Refining an Antibody Against an Hpt Domain

The target was an Hpt domain protein from Marinomonas, with this sequence: MIDKAYLDSLTELLGKSTVDQIRLEYVQDSTNKLNQLMSAWGNRDFEELQQLSHSLKSASLNMAAKQFAQQCEIIEKSAKKEDETPIQTVIESLSDLHRETLMALSGYFSMLK

The binding site lay almost entirely on its helices, where hydrophobic side chains sat among polar and charged ones. The starting binder was an antibody Fv: VH: EVQLVESGGGLVQPGRSLRLSCTASGFTFKDYSFSWVRQAPGKGLEWVAEIIYLPGVVHTEYAESVKGRFTISRDDSKSIVYLQMNSLRTEDTALYYCTRVTIEWDESRGTLLVYMDVWGKGTTVTVSS VL: DIQMTQSPSSVSASVGDRVTITCRASQSISSSLNWYQQKPGKAPKLLIYAASNLQSGVPSRFSGSGSGTDFTLTISSLQPEDFASYFCQQRGSLPITFGGGTKVEME

Backbone model:
Amino acid sequence: MIDKAYLDSLTELLGKSTVDQIRLEYVQDSTNKLNQLMSAWGNRDFEELQQLSHSLKSASLNMAAKQFAQQCEIIEKSAKKEDETPIQTVIESLSDLHRETLMALSGYFSMLK
Amino acid sequence: EVQLVESGGGLVQPGRSLRLSCTASGFTFKDYSFSWVRQAPGKGLEWVAEIIYLPGVVHTEYAESVKGRFTISRDDSKSIVYLQMNSLRTEDTALYYCTRVTIEWDESRGTLLVYMDVWGKGTTVTVSS
Amino acid sequence: DIQMTQSPSSVSASVGDRVTITCRASQSISSSLNWYQQKPGKAPKLLIYAASNLQSGVPSRFSGSGSGTDFTLTISSLQPEDFASYFCQQRGSLPITFGGGTKVEME
Repeated sequence: MIDKAYLDSLTELLGKSTVDQIRLEYVQDSTNKLNQLMSAWGNRDFEELQQLSHSLKSASLNMAAKQFAQQCEIIEKSAKKEDETPIQTVIESLSDLHRETLMALSGYFSMLK
Repeated sequence: EVQLVESGGGLVQPGRSLRLSCTASGFTFKDYSFSWVRQAPGKGLEWVAEIIYLPGVVHTEYAESVKGRFTISRDDSKSIVYLQMNSLRTEDTALYYCTRVTIEWDESRGTLLVYMDVWGKGTTVTVSS
Repeated sequence: DIQMTQSPSSVSASVGDRVTITCRASQSISSSLNWYQQKPGKAPKLLIYAASNLQSGVPSRFSGSGSGTDFTLTISSLQPEDFASYFCQQRGSLPITFGGGTKVEME
């Protein structure tokens, strides 16, 4: 779900409070962009899908959310080609994966003490 | 050509201030982190300050000997790193290097690799009465 | 603070010699150790990062090894341009610290 080794290394570099602040910003930003991404898919706006999924991928990698970022990458590449089948497959579980990702991040920081 | 050029050094009295500049060229400045490292005459290397960049985050760290007196900052629009040095002491006398810091994720080791891969030629600061 | 003990402080060697320089950290830094070369009057230059990774453009006669607390830089066959000072740097914990340096001199 999340790369714990990456978060450990990032926390060592920046400190716990700094990384936790970045996480809180990620929660709000990723939730908003996921909602916009779902709307763009409903409208079949492939250009907006590509832009939103690229942004989500980048932000998710910064928070060690590798699995969620990989699904966003599938959407980004498929939207560039306007290939709907991979997007439909990913979209079916994307909101659940996002929620699980946020829960895993929350769990990581609650166990730091 | 990747290049860092320091300026702003000079001779100053104890208690005074100087601002060092590090002008970067030949690479995408906003994607990198930077450090200042100093070397007193005939001595080894001493880390002074670092400004770490991550998307949406700028984080600074300081050596204990300069904390509260020195401030590192960056101007992405001009591709310049600054070191503001206040309340200078004779022990701050050194050649000051600007360095580019690369942060790389090594998946095989599961760790971030952090290293100073580009160095400027340095600028000399002499603090003497 | 992590203290880096670098040894020897100097070594006299001839071209062709194998030169070994060591750094010891006062506590484990895993593989978070970098090596720099500094020629007289010049800025330092990165040789090796993360204990064993050779920086682009650095000759293969340079190698690094170690993990935890004990690290080694080896020059397998010393060349005329290798007479310089060498510094290790740890990145395992703040503050960032350097070893005291090793001067490699012509015998």

All structures and binding outcomes described here were predicted by computer, and none was measured. HC and LC mark the antibody's heavy and light chains, each numbered sequentially.

Initially, CDR-H2 rested against target L13, L14, I22 and N62, while CDR-H3 covered target A5, Y6, S9, L10 and L13 and formed a salt bridge with target K66. Each variant was compared with the best design so far, called the working design.

The first variant combined HC W105I with LC G92Y. The tryptophan, in CDR-H3, had lain against target A5 and Y6, and the glycine, in CDR-L3, had grazed target E12. What the pair did was sharply reduce predicted binding, and it was discarded. No reliable complex emerged. Losing the broad aromatic ring may have been costly, although this variant alone could not separate the two substitutions.

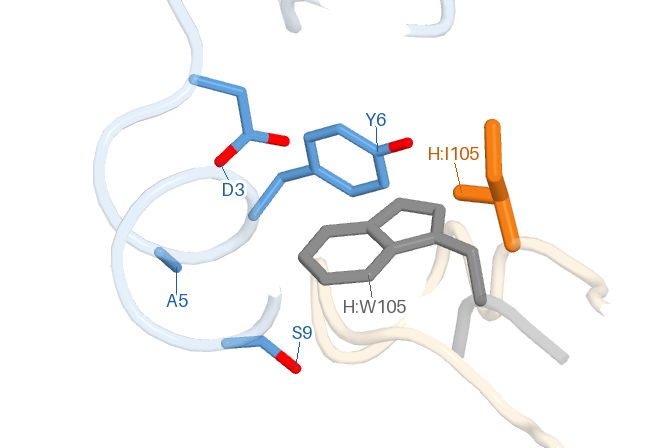
HC W105I beside target D3, A5, Y6 and S9, with the old side chain gray, the new one orange and target residues blue. Each close-up shows one of several predicted models, with close polar atoms joined by dashes; a bond that most other predictions lack is treated as absent in the text.

Next came HC G110V in CDR-H3 and LC G92K, replacing glycines that lightly touched target A5 and E12, respectively. Under these substitutions, predicted binding was about the same, and neither was kept. The valine still only brushed target A5. The lysine formed a salt bridge with target E12, perhaps gaining little because exposed charges already interact well with water.

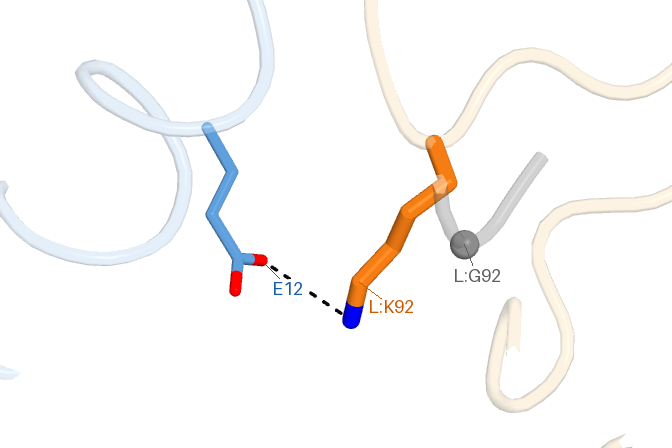
LC G92K beside target E12.

HC V57F, at a CDR-H2 position resting on target I22, was then paired with LC G92Y near target E12. The pair improved predicted binding and entered the working design. The phenylalanine retained the contact with target I22, and the tyrosine lay against target E12. Either ring might have helped by burying more surface. Since LC Y92 was acceptable here, HC W105I became the likelier cause of the earlier loss.

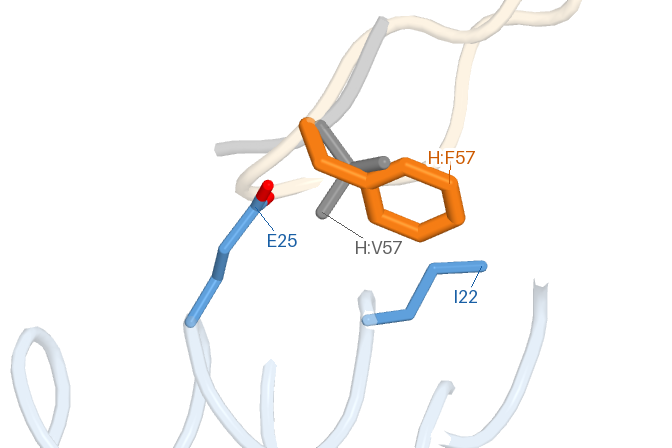
HC V57F beside target I22 and E25, with the old binder laid onto the new pose.

The following variant carried HC G56Y in CDR-H2 and LC S32Y in CDR-L1. The glycine had just reached target E25, while the serine had made no consistent contact. What these substitutions did was greatly weaken modelled binding, so both were dropped. The antibody could not be placed with confidence, leaving no contacts to show which tyrosine was poorly accommodated.

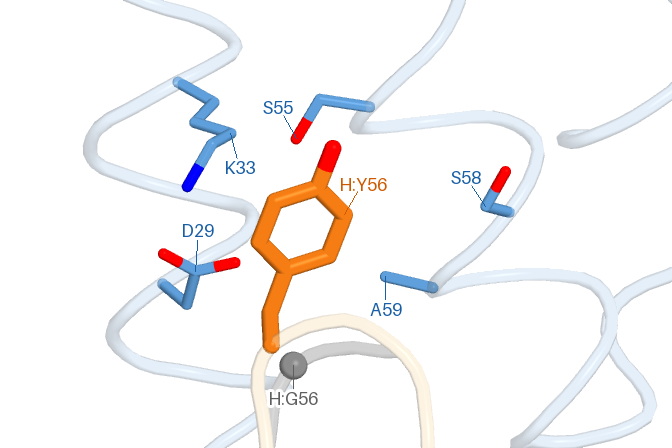
HC G56Y shown with target D29, K33, S55, S58 and A59.

LC S32Y was also tried with HC L112I. This CDR-H3 leucine had nestled among target Y6, S9 and L10, with a backbone hydrogen bond to the serine. Under this pair, predicted binding was far worse, and the working design stood. Again there was no dependable structure, and suspicion fell on the shared substitution, LC S32Y.

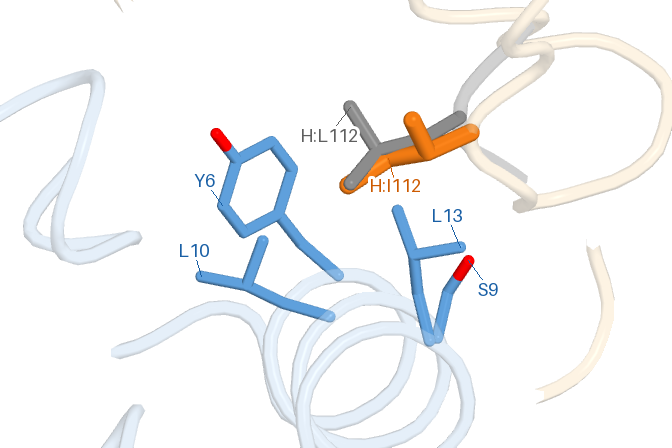
HC L112I shown with target Y6, S9, L10 and L13.

Another variant joined HC W105Y to LC L94V in CDR-L3. The tryptophan had covered target A5 and Y6, and the leucine had shared a backbone-to-backbone hydrogen bond with target L13. The pair had little effect on predicted binding and was set aside. The tyrosine contacted target D3 and Y6 and hydrogen-bonded to the aspartate, whereas the valine only skimmed target L13. A smaller aromatic ring apparently sufficed at HC 105, though a gain and a loss might have cancelled.

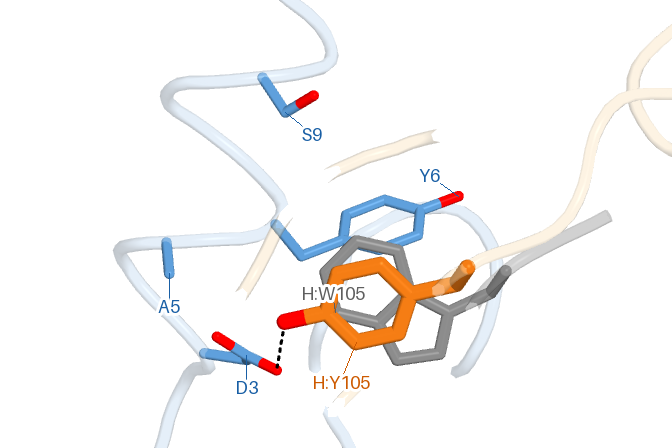
HC W105Y beside target D3, A5, Y6 and S9.

HC P55A and LC Y92K followed. The CDR-H2 proline had sat against target S58 and N62, with a backbone hydrogen bond to the latter, and the tyrosine had leaned on target E12. What the pair did, in essence, was leave computed binding as it was, and it was not adopted. The alanine kept only a faint contact with target N62, while the lysine lay along target E12 and formed a salt bridge. That bridge may have offset the lost contacts, or neither change mattered much.

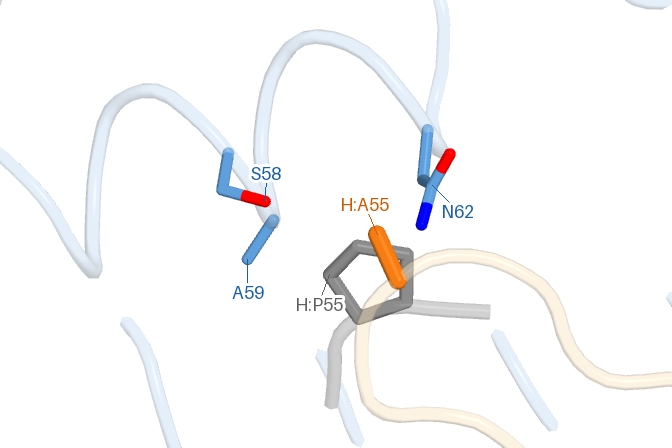
HC P55A beside target S58, A59 and N62.

HC W105Y was next combined with HC L112F, altering two residues that together covered target A5, Y6, S9 and L10. Under these substitutions, modelled binding was essentially unaffected, and the working design was retained. The tyrosine rested on target Y6 and hydrogen-bonded to its backbone. The phenylalanine preserved the leucine's contacts and also reached target L13, suggesting room for a larger hydrophobic group but no clear reward.

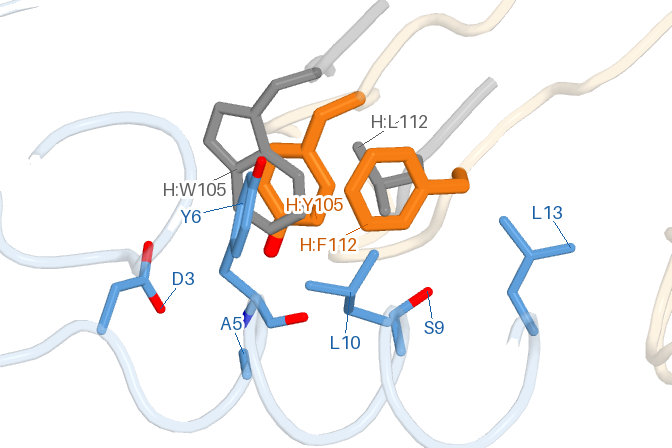
HC L112F and HC W105Y beside target D3, A5, Y6, S9, L10 and L13.

The next variant paired HC T111V with HC L112I. The CDR-H3 threonine had hydrogen-bonded to target S9, beside the leucine on target Y6, S9 and L10. The pair strengthened predicted binding and was carried forward. The valine gave up the hydrogen bond and scarcely met target S9, while the isoleucine reproduced the leucine's contacts. These contacts did not explain the gain, although adjacent beta-branched hydrophobic residues may have suited the loop's bound shape.

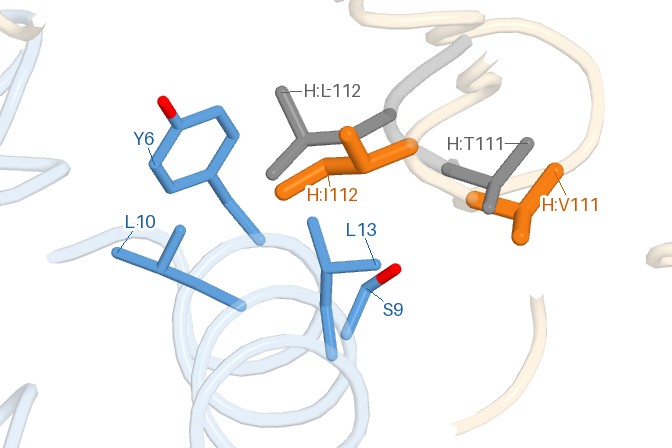
HC L112I and HC T111V beside target Y6, S9, L10 and L13.

HC V114L, lengthening a CDR-H3 side chain that rested on target L13, was then tested with LC S32Y, where the serine lacked any regular target contact. What this combination did was severely reduce expected binding, and it was rejected. No trustworthy complex resulted. LC S32Y had now accompanied three such losses, so its bulk plausibly disturbed the neighboring loops or their approach to the target.

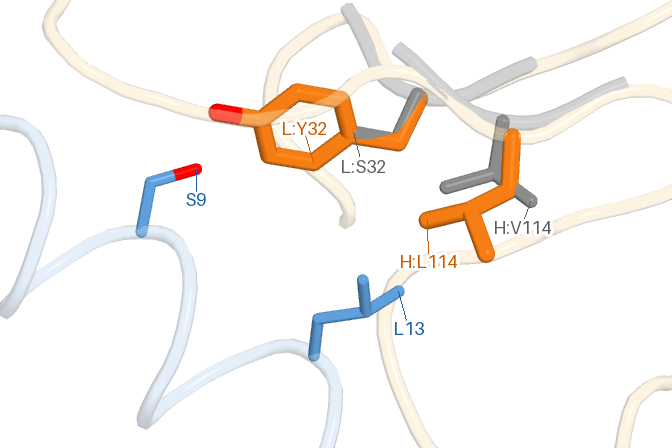
HC V114L and LC S32Y shown with target S9 and L13, with the variant laid onto the earlier design's pose.

HC V111N came next, with the reversion HC I112L. The valine had grazed target S9, and the isoleucine had contacted target Y6, S9 and L10. Under this pair, predicted binding was worse, so HC V111 and HC I112 stayed. The new residues made the same contacts as the old, again suggesting an effect of loop shape or hydrophobicity that could not be assigned to either position.

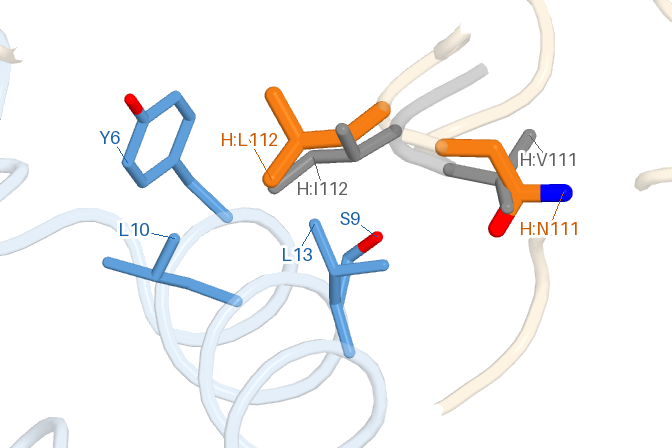
HC I112L and HC V111N beside target Y6, S9, L10 and L13.

HC G56Y and HC V114L were then brought together, replacing the glycine near target E25 and the valine on target L13. The pair weakened modelled binding and was not kept. Yet the tyrosine spread across target I22, E25, Y26 and A59, and the leucine still met target L13. Elsewhere, HC L54 gained contact with target I22, and HC I112 with target L13. The added contacts did not account for the loss, and either larger side chain may have introduced strain.

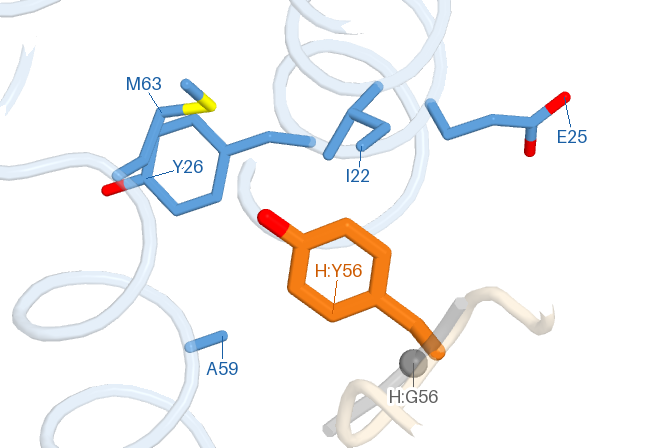
HC G56Y beside target I22, E25, Y26, A59 and M63.

Another variant combined HC G56I with the reversion HC F57V. The glycine had brushed target E25, and the phenylalanine by now lay across target Q21, I22 and E25. What the pair did was boost predicted binding, and both substitutions entered the working design. The isoleucine settled against target E25, Y26 and D29, while the valine held target I22 and E25. Shifting bulk from HC 57 to HC 56 probably fitted this helix better.

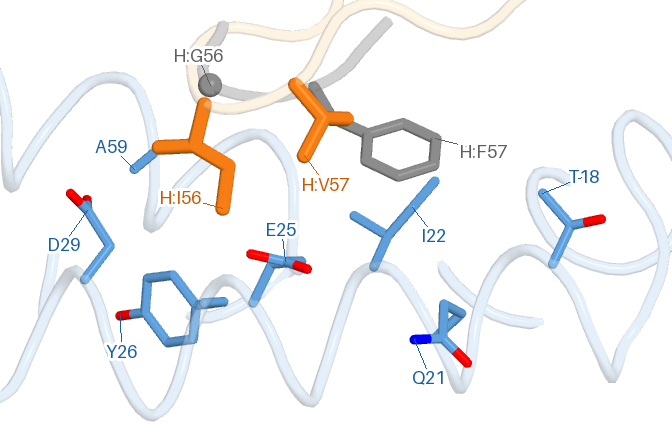
HC F57V and HC G56I beside target T18, Q21, I22, E25, Y26, D29 and A59.

HC E107Q was tested alongside LC Y92L. The CDR-H3 glutamate had formed a salt bridge with target K66 while lying near the like charge of target D3. The tyrosine had contacted target E12 and shared a backbone hydrogen bond with target L13. Under these substitutions, predicted binding was about the same, and neither was adopted. The glutamine hardly reached target K66, and the leucine kept only the contact with target E12. Removing the charge may have eliminated an attraction and a repulsion together.

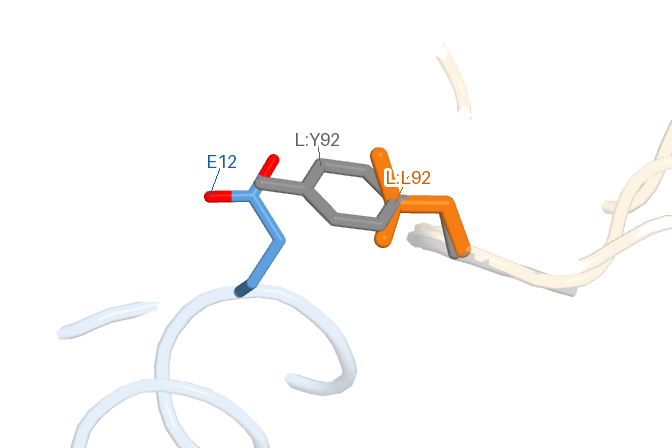
LC Y92L beside target E12.

The best design overall therefore carried HC G56I, HC T111V, HC L112I and LC G92Y. It was predicted to bind far better than the starting antibody, with moderate confidence in the modelled interface. Its sequence was: VH: EVQLVESGGGLVQPGRSLRLSCTASGFTFKDYSFSWVRQAPGKGLEWVAEIIYLPIVVHTEYAESVKGRFTISRDDSKSIVYLQMNSLRTEDTALYYCTRVTIEWDESRGVILVYMDVWGKGTTVTVSS VL: DIQMTQSPSSVSASVGDRVTITCRASQSISSSLNWYQQKPGKAPKLLIYAASNLQSGVPSRFSGSGSGTDFTLTISSLQPEDFASYFCQQRYSLPITFGGGTKVEME

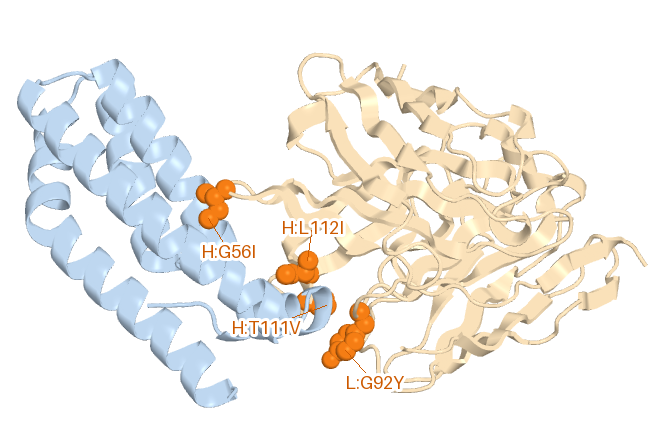
The whole final complex, with the target pale blue, the binder pale orange and side chains that differ from the start as orange spheres.

Against this target, the predictions favored closely fitted hydrophobic side chains on two helical patches. For target A5 through L13, CDR-H3 was best served by an aromatic residue at HC 105 and by valine at HC 111 together with isoleucine at HC 112, preserving the backbone hydrogen bond to target S9, with valine retained at HC 114. For target I22 through D29, the preferred CDR-H2 pairing was isoleucine at HC 56 with valine at HC 57, while HC L54 and HC P55 reached target N62. LC Y92 and LC L94 covered target E12 through L14, although variants with lysine or leucine at LC 92 fared similarly.

The predictions argued against tyrosine at LC 32 and, less firmly, isoleucine at HC 105, as well as the pairs HC Y56 with HC L114 and HC N111 with HC L112. Variants that added a salt bridge brought no clear predicted benefit, and side-chain shape appeared to matter more than the sheer extent of contact.